# Fitting a Helical Binder to a Greasy Groove with a Charged Rim

## The site and the starting design

The target is a DNA-binding helix-turn-helix protein from Pseudoflavonifractor, and the binder is a small helical protein of 76 residues. The chemical problem is one of contrast. The site is mostly helix surface, rich in leucine, valine, isoleucine and alanine, with two phenylalanines, but acidic and basic side chains are scattered among these nonpolar ones. A binder must cover the greasy parts without stranding charge there, and satisfy the charged parts without losing packing.

Everything below, poses and rankings alike, comes from computation; nothing has been measured in a laboratory.

Target sequence: MREQDYRNIGVRIHNLRKLRGLSQAALAERAELSTPYISHIERGMKLLSLPALLRIAEALDIPPGTLLNDPNTPGNSHLEFAFLLDACSPVERQVIYDLVLAAKESMVRHFKIS

Starting binder sequence: SFFDDIAEAIENILENIDLTPRQRRALERFLEMIREAAEEAEERAEEGLSEEEAAEIALATFMRLFSRFLRMLFSN

Backbone model:
């Protein structure tokens, strides 16, 4: 079901890289990744790891959520979040969960968002 | 404030979760960044921002800082 959305991250990386005028080698250098890795990710031949996602997002000067968000598939963010959590240790998952929950609850309390 | 609530959450994690030195350092850096954001948010409140503007800035700021935190947490 959501596997196509996950593979679409590579297409978004390709499109954003081209918009920035970067070759695959230039993006790889900025993200401190190998050029074959970038190529495989963009072609959907490898699943993107969380560390690589974060490095690529920084190299493209965008929030990581921009790579995860597919405007053509509404409601896919919870699946993408689940894939990110699978890459984390149990301790890291607990830390991330606690912070996200605190941010959500605090936004509701302070900005009257329901 | 929003950022004060986040700082409290970070402090609770630092106190209650058994962290590696790398994980602890990443959280301590995140706490510093969140506290700086809290000070900046109070300064912006003095400038008369609307509630909608304040929420948008707070969310955008949190997302940027959280992304940096995640990178510190997962760096080699």
């Amino acid at each position: 079901m959501r596997e196509q959305d996950y593979r679409n991250i590579g297409v978004r990386i390709h499109n954003l890289r081209k918009l920035r005028g970067l070759s695959q080698a230039a993006l790889a250098e900025r993200a401190e990744l190998s050029t074959p890795y970038i190529s495989h990710i963009e072609r959907g031949m490898k699943l993107l790891s969380l560390p690589a996602l974060l490095r690529i997002a920084e190299a493209l000067d965008i929030p990581p959520g921009t790579l995860l968000n597919d405007p053509n598939t509404p409601g896919n963010s919870h699946l993408e979040f689940a894939f990110l959590l699978d890459a984390c240790s149990p301790v890291e998952r607990q830390v991330i969960y606690d912070l996200v929950l605190a941010a959500k609850e605090s936004m509701v309390r302070h900005f009257k968002i329901s | 404030s929003f950022f004060d609530d986040i700082a409290e959450a970070i402090e609770n994690i630092l106190e209650n979760i058994d962290l590696t030195p790398r994980q602890r350092r990443a959280l301590e850096r995140f706490l510093e960044m969140i506290r700086e954001a809290a000070e900046e948010a109070e300064e912006r409140a003095e400038e008369g921002l609307s509630e909608e503007e304040a929420a948008e800035i707070a969310l955008a700021t949190f997302m940027r800082l959280f992304s940096r935190f995640l990178r510190m947490l997962f760096s080699n």

On the target, Val95, Ile96, Leu99, Ala102, Ala103 and Phe111 supply much of the nonpolar surface, while Glu80, Glu92, Arg109 and His110 supply polar character. The binder's helix 1 lies along Ala103 to Phe111, and its helix 3 runs from Phe111 to the Leu54 and Glu92 region. Each round changes the running best, and a change is carried forward only if the result ranks better.

## Helix 3 beside Ile96 and Leu99

The first round makes one replacement, leucine 70 to methionine. In the starting design, binder Leu70 rests against target Leu54 and Ile96. The variant ranks level with the start, which stays the running best. Met70 keeps Ile96 and exchanges Leu54 for Leu84. One flexible nonpolar side chain stands in for another, which probably explains the small effect.

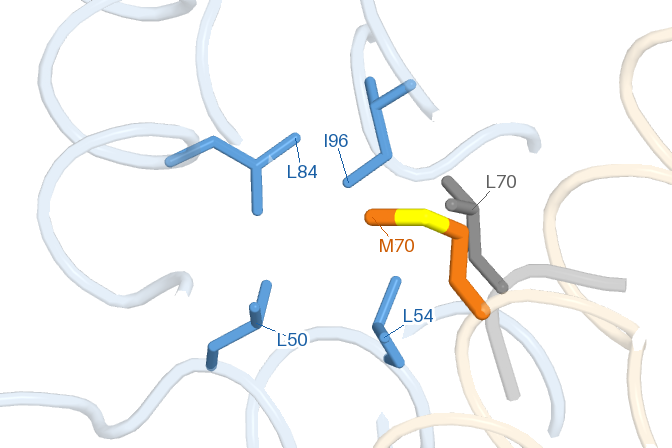
Leucine 70 to methionine, with the old side chain in gray, the new one in orange and target residues Leu50, Leu54, Leu84 and Ile96 in blue. The close-ups each come from a single predicted structure, whose polar contacts are dashed; some don't hold up in repeat predictions, and the text doesn't count them.

The next round returns to Leu70 and tests phenylalanine 66 to leucine. Binder Phe66 lies against target Leu99 and Val100. Predicted binding is essentially unchanged, so the start stands. Leu66 now meets Phe81 instead. Nearby, binder Gln23 gains a hydrogen bond to Glu92, while Leu27 loses Val95. These gains and losses may roughly cancel.

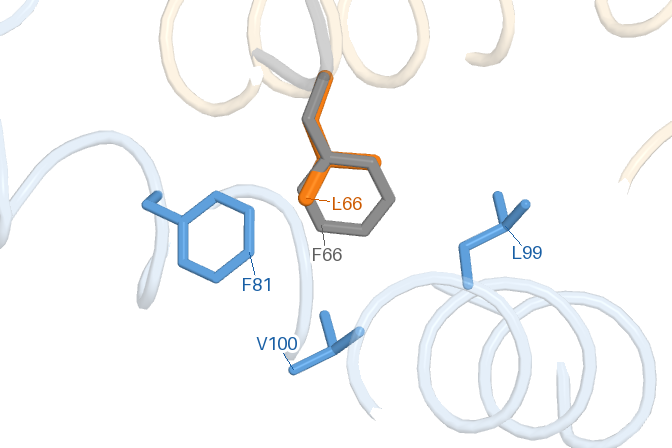
Phenylalanine 66 to leucine, near target residues Phe81, Leu99 and Val100, with the old binder laid onto the new pose.

## Helix 1 along the alanines

Attention moves to helix 1 with isoleucine 6 to alanine. Binder Ile6 sits against target Ala102 and Ala103. The variant ranks worse and is dropped. Ala6 makes no lasting contact with the target, and the likely reason is simple: its side chain is too small to replace the nonpolar surface that isoleucine offered.

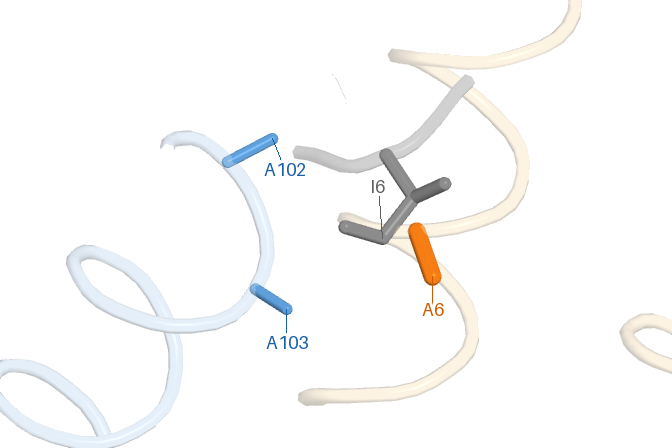
Isoleucine 6 to alanine, near target residues Ala102 and Ala103.

Two replacements come next, alanine 9 to leucine and alanine 58 to valine. Ala9 only grazes target Leu99 and Ala102, whereas Ala58 touches Phe111. Together they leave the ranking about where it was, and neither is kept. Leu9 gains firm contact with Asp98 and Leu99, and Val58 holds Phe111. However, binder Phe2 loses Phe111, Ile13 loses Leu99 and Phe69 loses Val95, so the added bulk may simply trade old contacts for new ones.

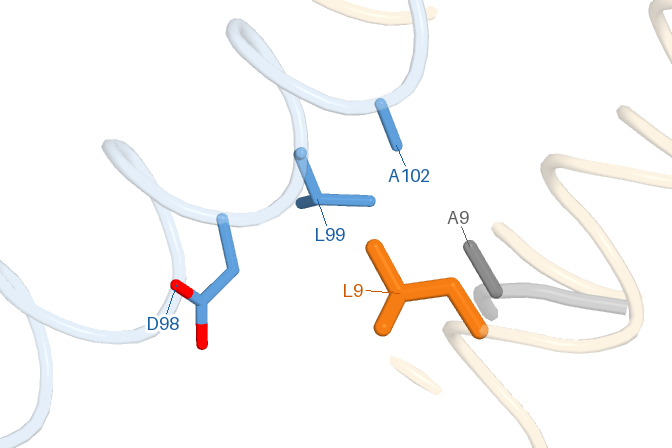
Alanine 9 to leucine, near target residues Asp98, Leu99 and Ala102.

The following round pairs phenylalanine 2 to isoleucine with leucine 27 to tyrosine. Phe2 spans target Ala103, Ser106, Met107 and Phe111; Leu27 touches Val95. The pair ranks far worse, and the start remains the running best. The model no longer places the binder reliably, so there are no new contacts to interpret. Losing an aromatic ring at position 2 may contribute, but the result cannot be divided between the two edits.

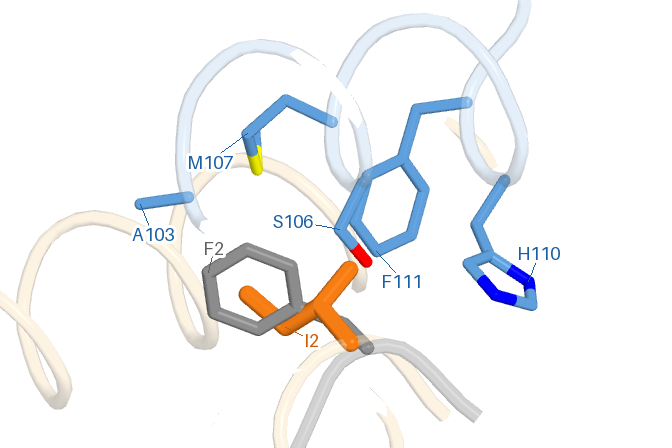
Phenylalanine 2 to isoleucine, near target residues Ala103, Ser106, Met107, His110 and Phe111, with the variant laid onto the earlier design's pose.

## The end of helix 3 and the charged rim

Now phenylalanine 74 is replaced by valine. The binder's Phe74 reaches target Leu50, Leu54, Cys88 and Glu92. This single edit is predicted to boost binding, and valine 74 becomes part of the running best. Val74 keeps only Leu50, while neighboring Leu73 adds Ile96. The shorter contact list doesn't explain the gain; a smaller nonpolar side chain may fit this spot more easily.

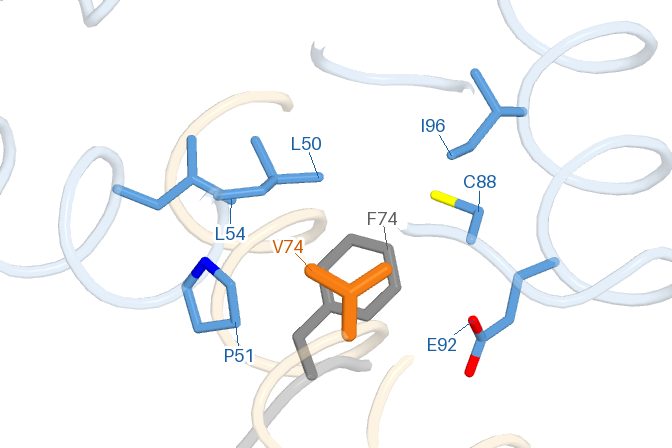
Phenylalanine 74 to valine, near target residues Leu50, Pro51, Leu54, Cys88, Glu92 and Ile96.

With valine 74 in place, aspartate 5 becomes glutamate and glutamine 23 becomes asparagine. Asp5 forms hydrogen bonds with target Ser106 and His110 and a salt bridge with Arg109; Gln23 hydrogen-bonds to Glu92. The double variant ranks worse and is set aside. Glu5 and Asn23 retain all those polar contacts and even add some packing, though Leu27 loses Val95. The contacts offer no clear reason, and the two edits remain unseparated.

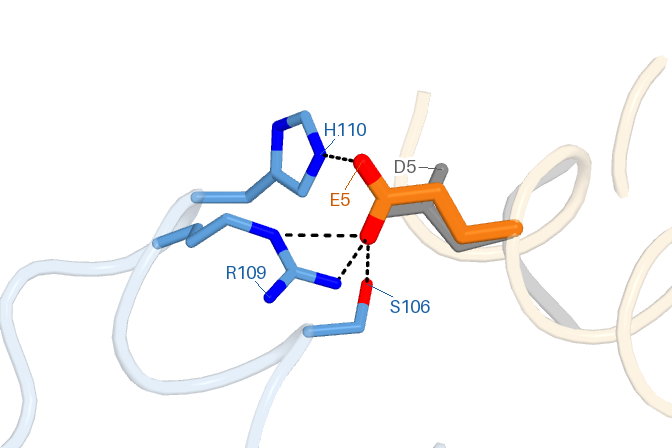
Aspartate 5 to glutamate, near target residues Ser106, Arg109 and His110, with the old binder laid onto the new pose.

Arginine 68 to asparagine removes a positive charge from helix 3. Arg68 has only a light touch on target Glu58. The variant ranks about even with the running best, which does not change. Asn68 has no lasting target contact, and since there was little contact to lose, a small effect seems reasonable.

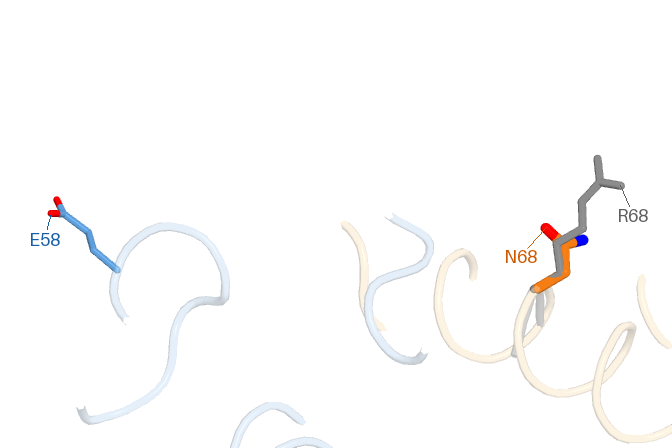
Arginine 68 to asparagine, near target residue Glu58.

Phenylalanine 69 to glutamate is tested alongside serine 75 to aspartate. Phe69 covers target Val95 and Leu99; Ser75 only skims Pro51 and Arg55. The pair is predicted to diminish binding and goes no further. Glu69 has no steady contact, Asp75 still skims Pro51, and Leu73 loses Ile96. A charged side chain probably suits the nonpolar patch beside position 69 poorly, although the pairing leaves some doubt.

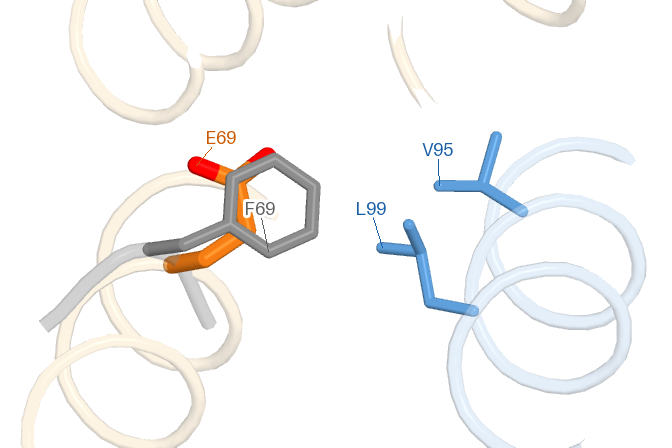
Phenylalanine 69 to glutamate, near target residues Val95 and Leu99.

## Around Phe111

Alanine 55 to glycine trims helix 3 where binder Ala55 meets target Phe111. The ranking hardly moves, and alanine stays. Gly55 still comes near Phe111 and Met107, but only lightly. The side chain removed is just a methyl group, so a small effect is plausible.

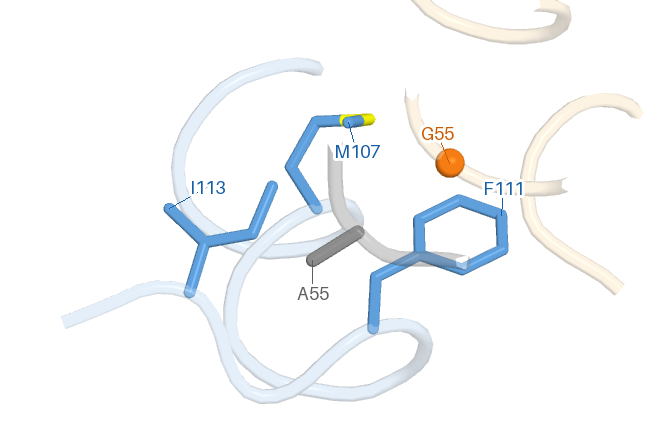
Alanine 55 to glycine, near target residues Met107, Phe111 and Ile113.

Isoleucine 10 to threonine and glutamate 51 to isoleucine are then made together. Ile10 brushes target Leu99, and Glu51 lies against Phe111. The result is a tie, so neither edit is carried forward. Thr10 and Ile51 meet the same target residues as before, and binder Phe66 gains Ile96. The largely preserved contacts fit the flat outcome.

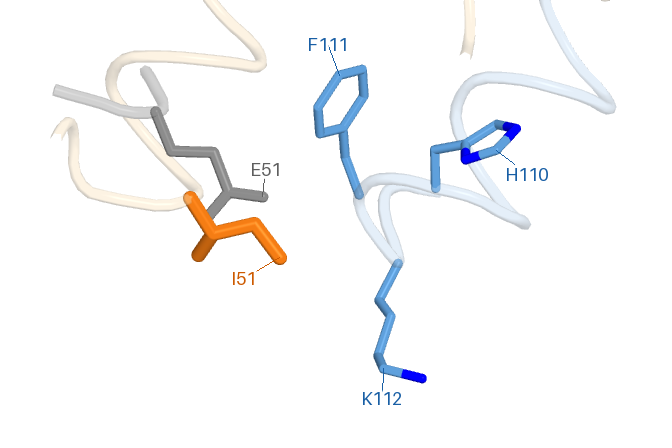
Glutamate 51 to isoleucine, near target residues His110, Phe111 and Lys112.

Position 51 is tried again as glutamate to tyrosine, with arginine 71 to glutamate. Glu51 again starts against Phe111, while Arg71 forms salt bridges with target Glu32 and Glu58 and also rests on Leu54 and Arg55. Predicted binding stays about the same, and the running best is kept. Neither Tyr51 nor Glu71 has a steady target contact. Why losing so much costs so little is not explained by the contacts.

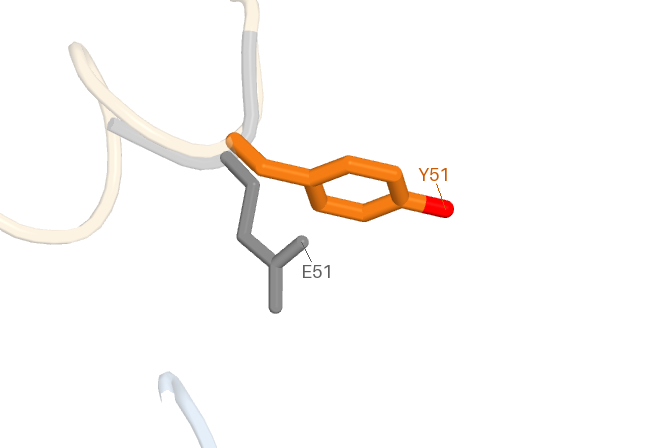
Glutamate 51 to tyrosine, with the old binder laid onto the new pose and no target residue close enough to be drawn.

The next pair is phenylalanine 2 to tryptophan and leucine 73 to isoleucine. Phe2 covers target Ala103, Ser106, Met107 and Phe111; Leu73 touches Glu92 and Ile96. This version ranks worse and is rejected. Trp2 gains a side-chain hydrogen bond to the backbone of Ala103 and a bond from its own backbone to Ser106, and it reaches His110, but it no longer packs against Ala103. Ile73 loses Ile96, and Leu27 loses Val95. The lost nonpolar contacts may outweigh the new polar ones, with the two edits' shares unknown.

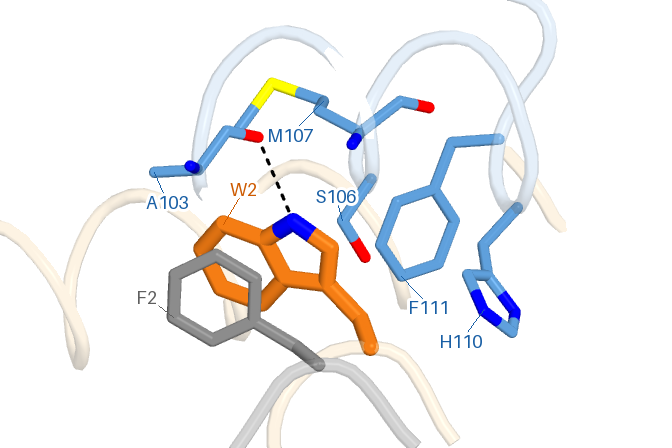
Phenylalanine 2 to tryptophan, near target residues Ala103, Ser106, Met107, His110 and Phe111.

## From Glu92 across to Leu84

Arginine 22 to histidine changes a helix 2 residue with no steady target contact. The variant ranks on a par with the running best, which is retained. His22 also makes no steady contact, though neighboring Gln23 now rests against target Glu92. A position so little involved would be expected to matter little.

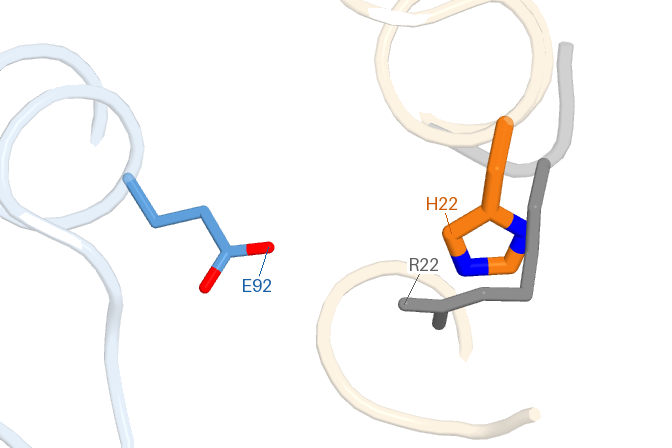
Arginine 22 to histidine, near target residue Glu92.

Phenylalanine 66 to leucine and leucine 70 to methionine now return as a pair, this time beside valine 74. Phe66 lies on target Leu99 and Val100, and Leu70 on Ile96. The pair ranks better, and both edits join the running best. Met70 reaches Phe81, Leu84, Leu85 and Ile96, while Leu66 makes only light contact. Binder Arg71 gains a salt bridge with Glu80, though Leu27 loses Val95 and Leu73 loses Ile96. The wider nonpolar contact at position 70 may help, but the gain belongs to the pair in this setting: each edit alone was neutral in the starting design.

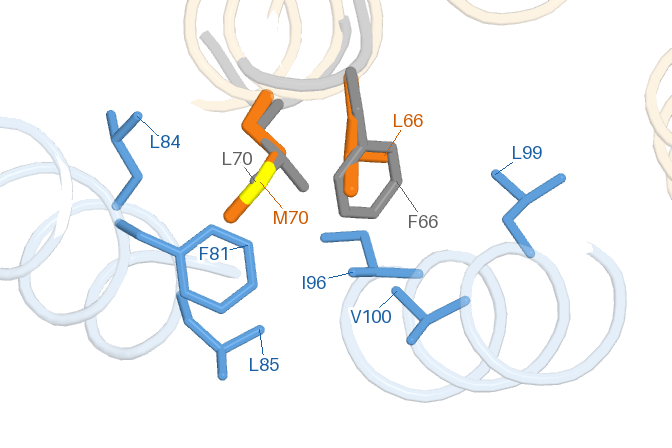
Phenylalanine 66 to leucine and leucine 70 to methionine, near target residues Phe81, Leu84, Leu85, Ile96, Leu99 and Val100, with the old binder laid onto the new pose.

## Both ends of the interface

Isoleucine 6 to tryptophan comes with glutamate 51 to methionine. Ile6 touches target Ala102 and Ala103; Glu51 now lies against Lys112. The combination ranks worse and is discarded. Trp6 keeps Ala103 and adds Ser106 but loses Ala102. Met51 takes up Phe111, which binder Ala58 gives up. Tryptophan may be too large for position 6, though the double edit cannot prove it.

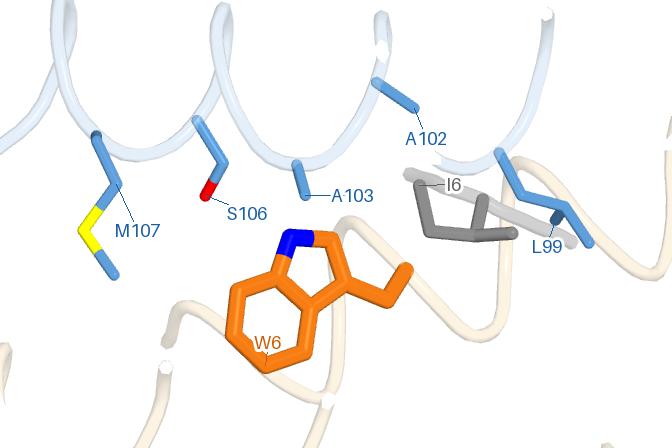
Isoleucine 6 to tryptophan, near target residues Leu99, Ala102, Ala103, Ser106 and Met107.

Glutamate 51 to isoleucine reappears, now with serine 67 to leucine. Glu51 sits by target Lys112, and Ser67 just reaches Leu84. The pair is predicted to boost binding, and both edits are kept. Ile51 meets Phe111, while Leu67 covers Ser77, Glu80 and Phe81. Extra nonpolar contact at both positions is a reasonable explanation, but the credit remains shared.

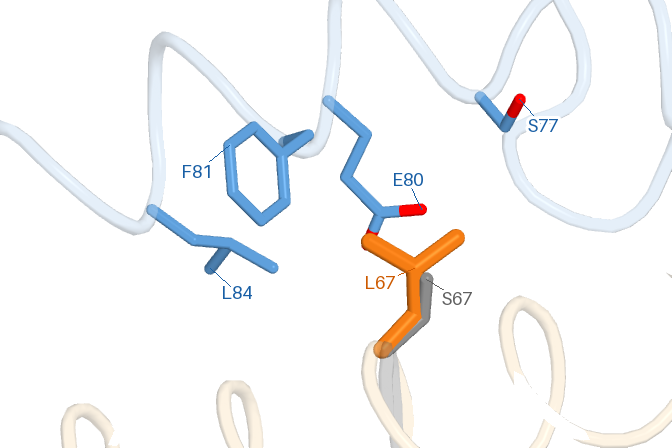
Serine 67 to leucine, near target residues Ser77, Glu80, Phe81 and Leu84, with the old binder laid onto the new pose.

Methionine 70 to tyrosine is joined by arginine 71 to methionine. Met70 contacts target Phe81, Leu84, Leu85 and Ile96; Arg71 pairs with Glu80 and rests on Leu84. The double variant ranks worse, so the running best holds. Tyr70 packs against Leu19, Leu84 and Cys88, and its side chain hydrogen-bonds to the backbone of Leu84. Met71 touches Asn15 but cannot form the salt bridge. Leu67 also loses Glu80 and Phe81, and Leu59 loses Met107. Losing the charge pair may hurt, but so may the other changes.

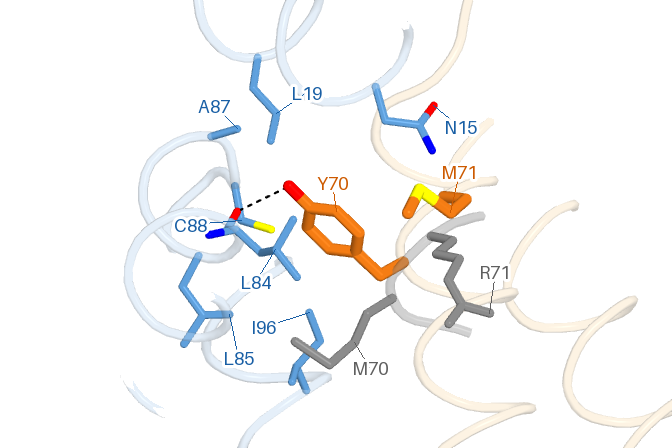
Methionine 70 to tyrosine and arginine 71 to methionine, near target residues Asn15, Leu19, Leu84, Leu85, Ala87, Cys88 and Ile96.

Leucine 66 to alanine is tested with arginine 71 to isoleucine. Leu66 lightly touches target Phe81, Leu99 and Val100, and Arg71 again pairs with Glu80 and rests on Leu84. Predicted binding is diminished, and neither edit is adopted. Ala66 has no steady contact; Ile71 keeps Leu84 but, being uncharged, loses the salt bridge. Leu59 also loses Met107. Both edits remove something, so the cause stays open.

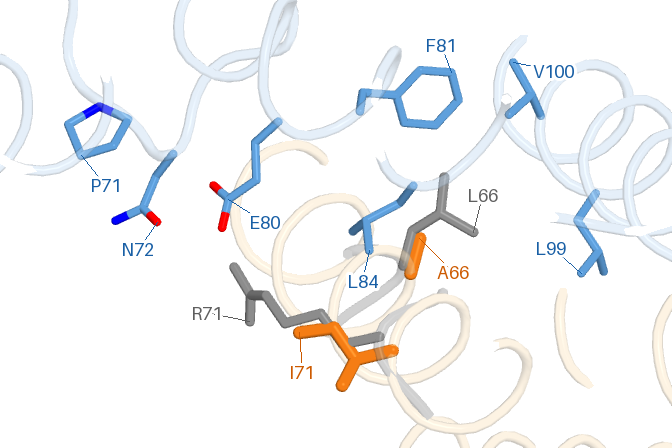
Leucine 66 to alanine and arginine 71 to isoleucine, near target residues Pro71, Asn72, Glu80, Phe81, Leu84, Leu99 and Val100.

## The finished design

The overall best is therefore the design with isoleucine 51, leucine 66, leucine 67, methionine 70 and valine 74. It ranks far better than the start, and its modelled pose is confident.

Final binder sequence: SFFDDIAEAIENILENIDLTPRQRRALERFLEMIREAAEEAEERAEEGLSIEEAAEIALATFMRLLLRFMRMLVSN

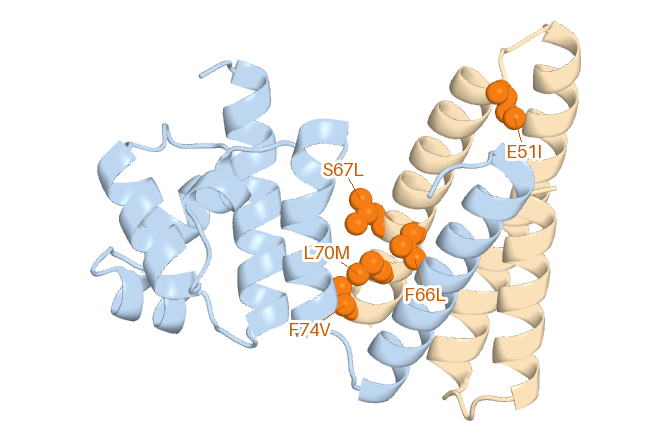
The whole final complex, with the target in pale blue, the binder in pale orange and the side chains that differ from the start as orange spheres.

## What this target wants from a binder

The predictions favor a nonpolar helix 1 face with a precise polar partner. Isoleucine suits position 6: alanine alone ranks worse, and tryptophan does so within a pair. Phenylalanine is the best choice tried at position 2, and aspartate at position 5, though their alternatives were all tested in pairs.

On helix 3, valine is favored over phenylalanine at position 74, the clearest single gain. Leucine 66 and methionine 70 work together beside it, and leucine 67 with isoleucine 51 extends the nonpolar contact toward Phe81 and Phe111. Phenylalanine 69 should probably stay aromatic or at least nonpolar. Arginine 71 seems useful once it can pair with target Glu80, although an earlier glutamate there, paired with tyrosine 51, made little difference.

What to avoid, on these predictions, is shrinking isoleucine 6 and, with less certainty, placing charge against Val95 and Leu99 or giving up the Glu80 salt bridge. Positions 22, 55 and 68 tolerate the single changes tried. More contacts do not guarantee a better rank: valine 74 wins with fewer, and tryptophan 2, in its pair, loses despite new hydrogen bonds.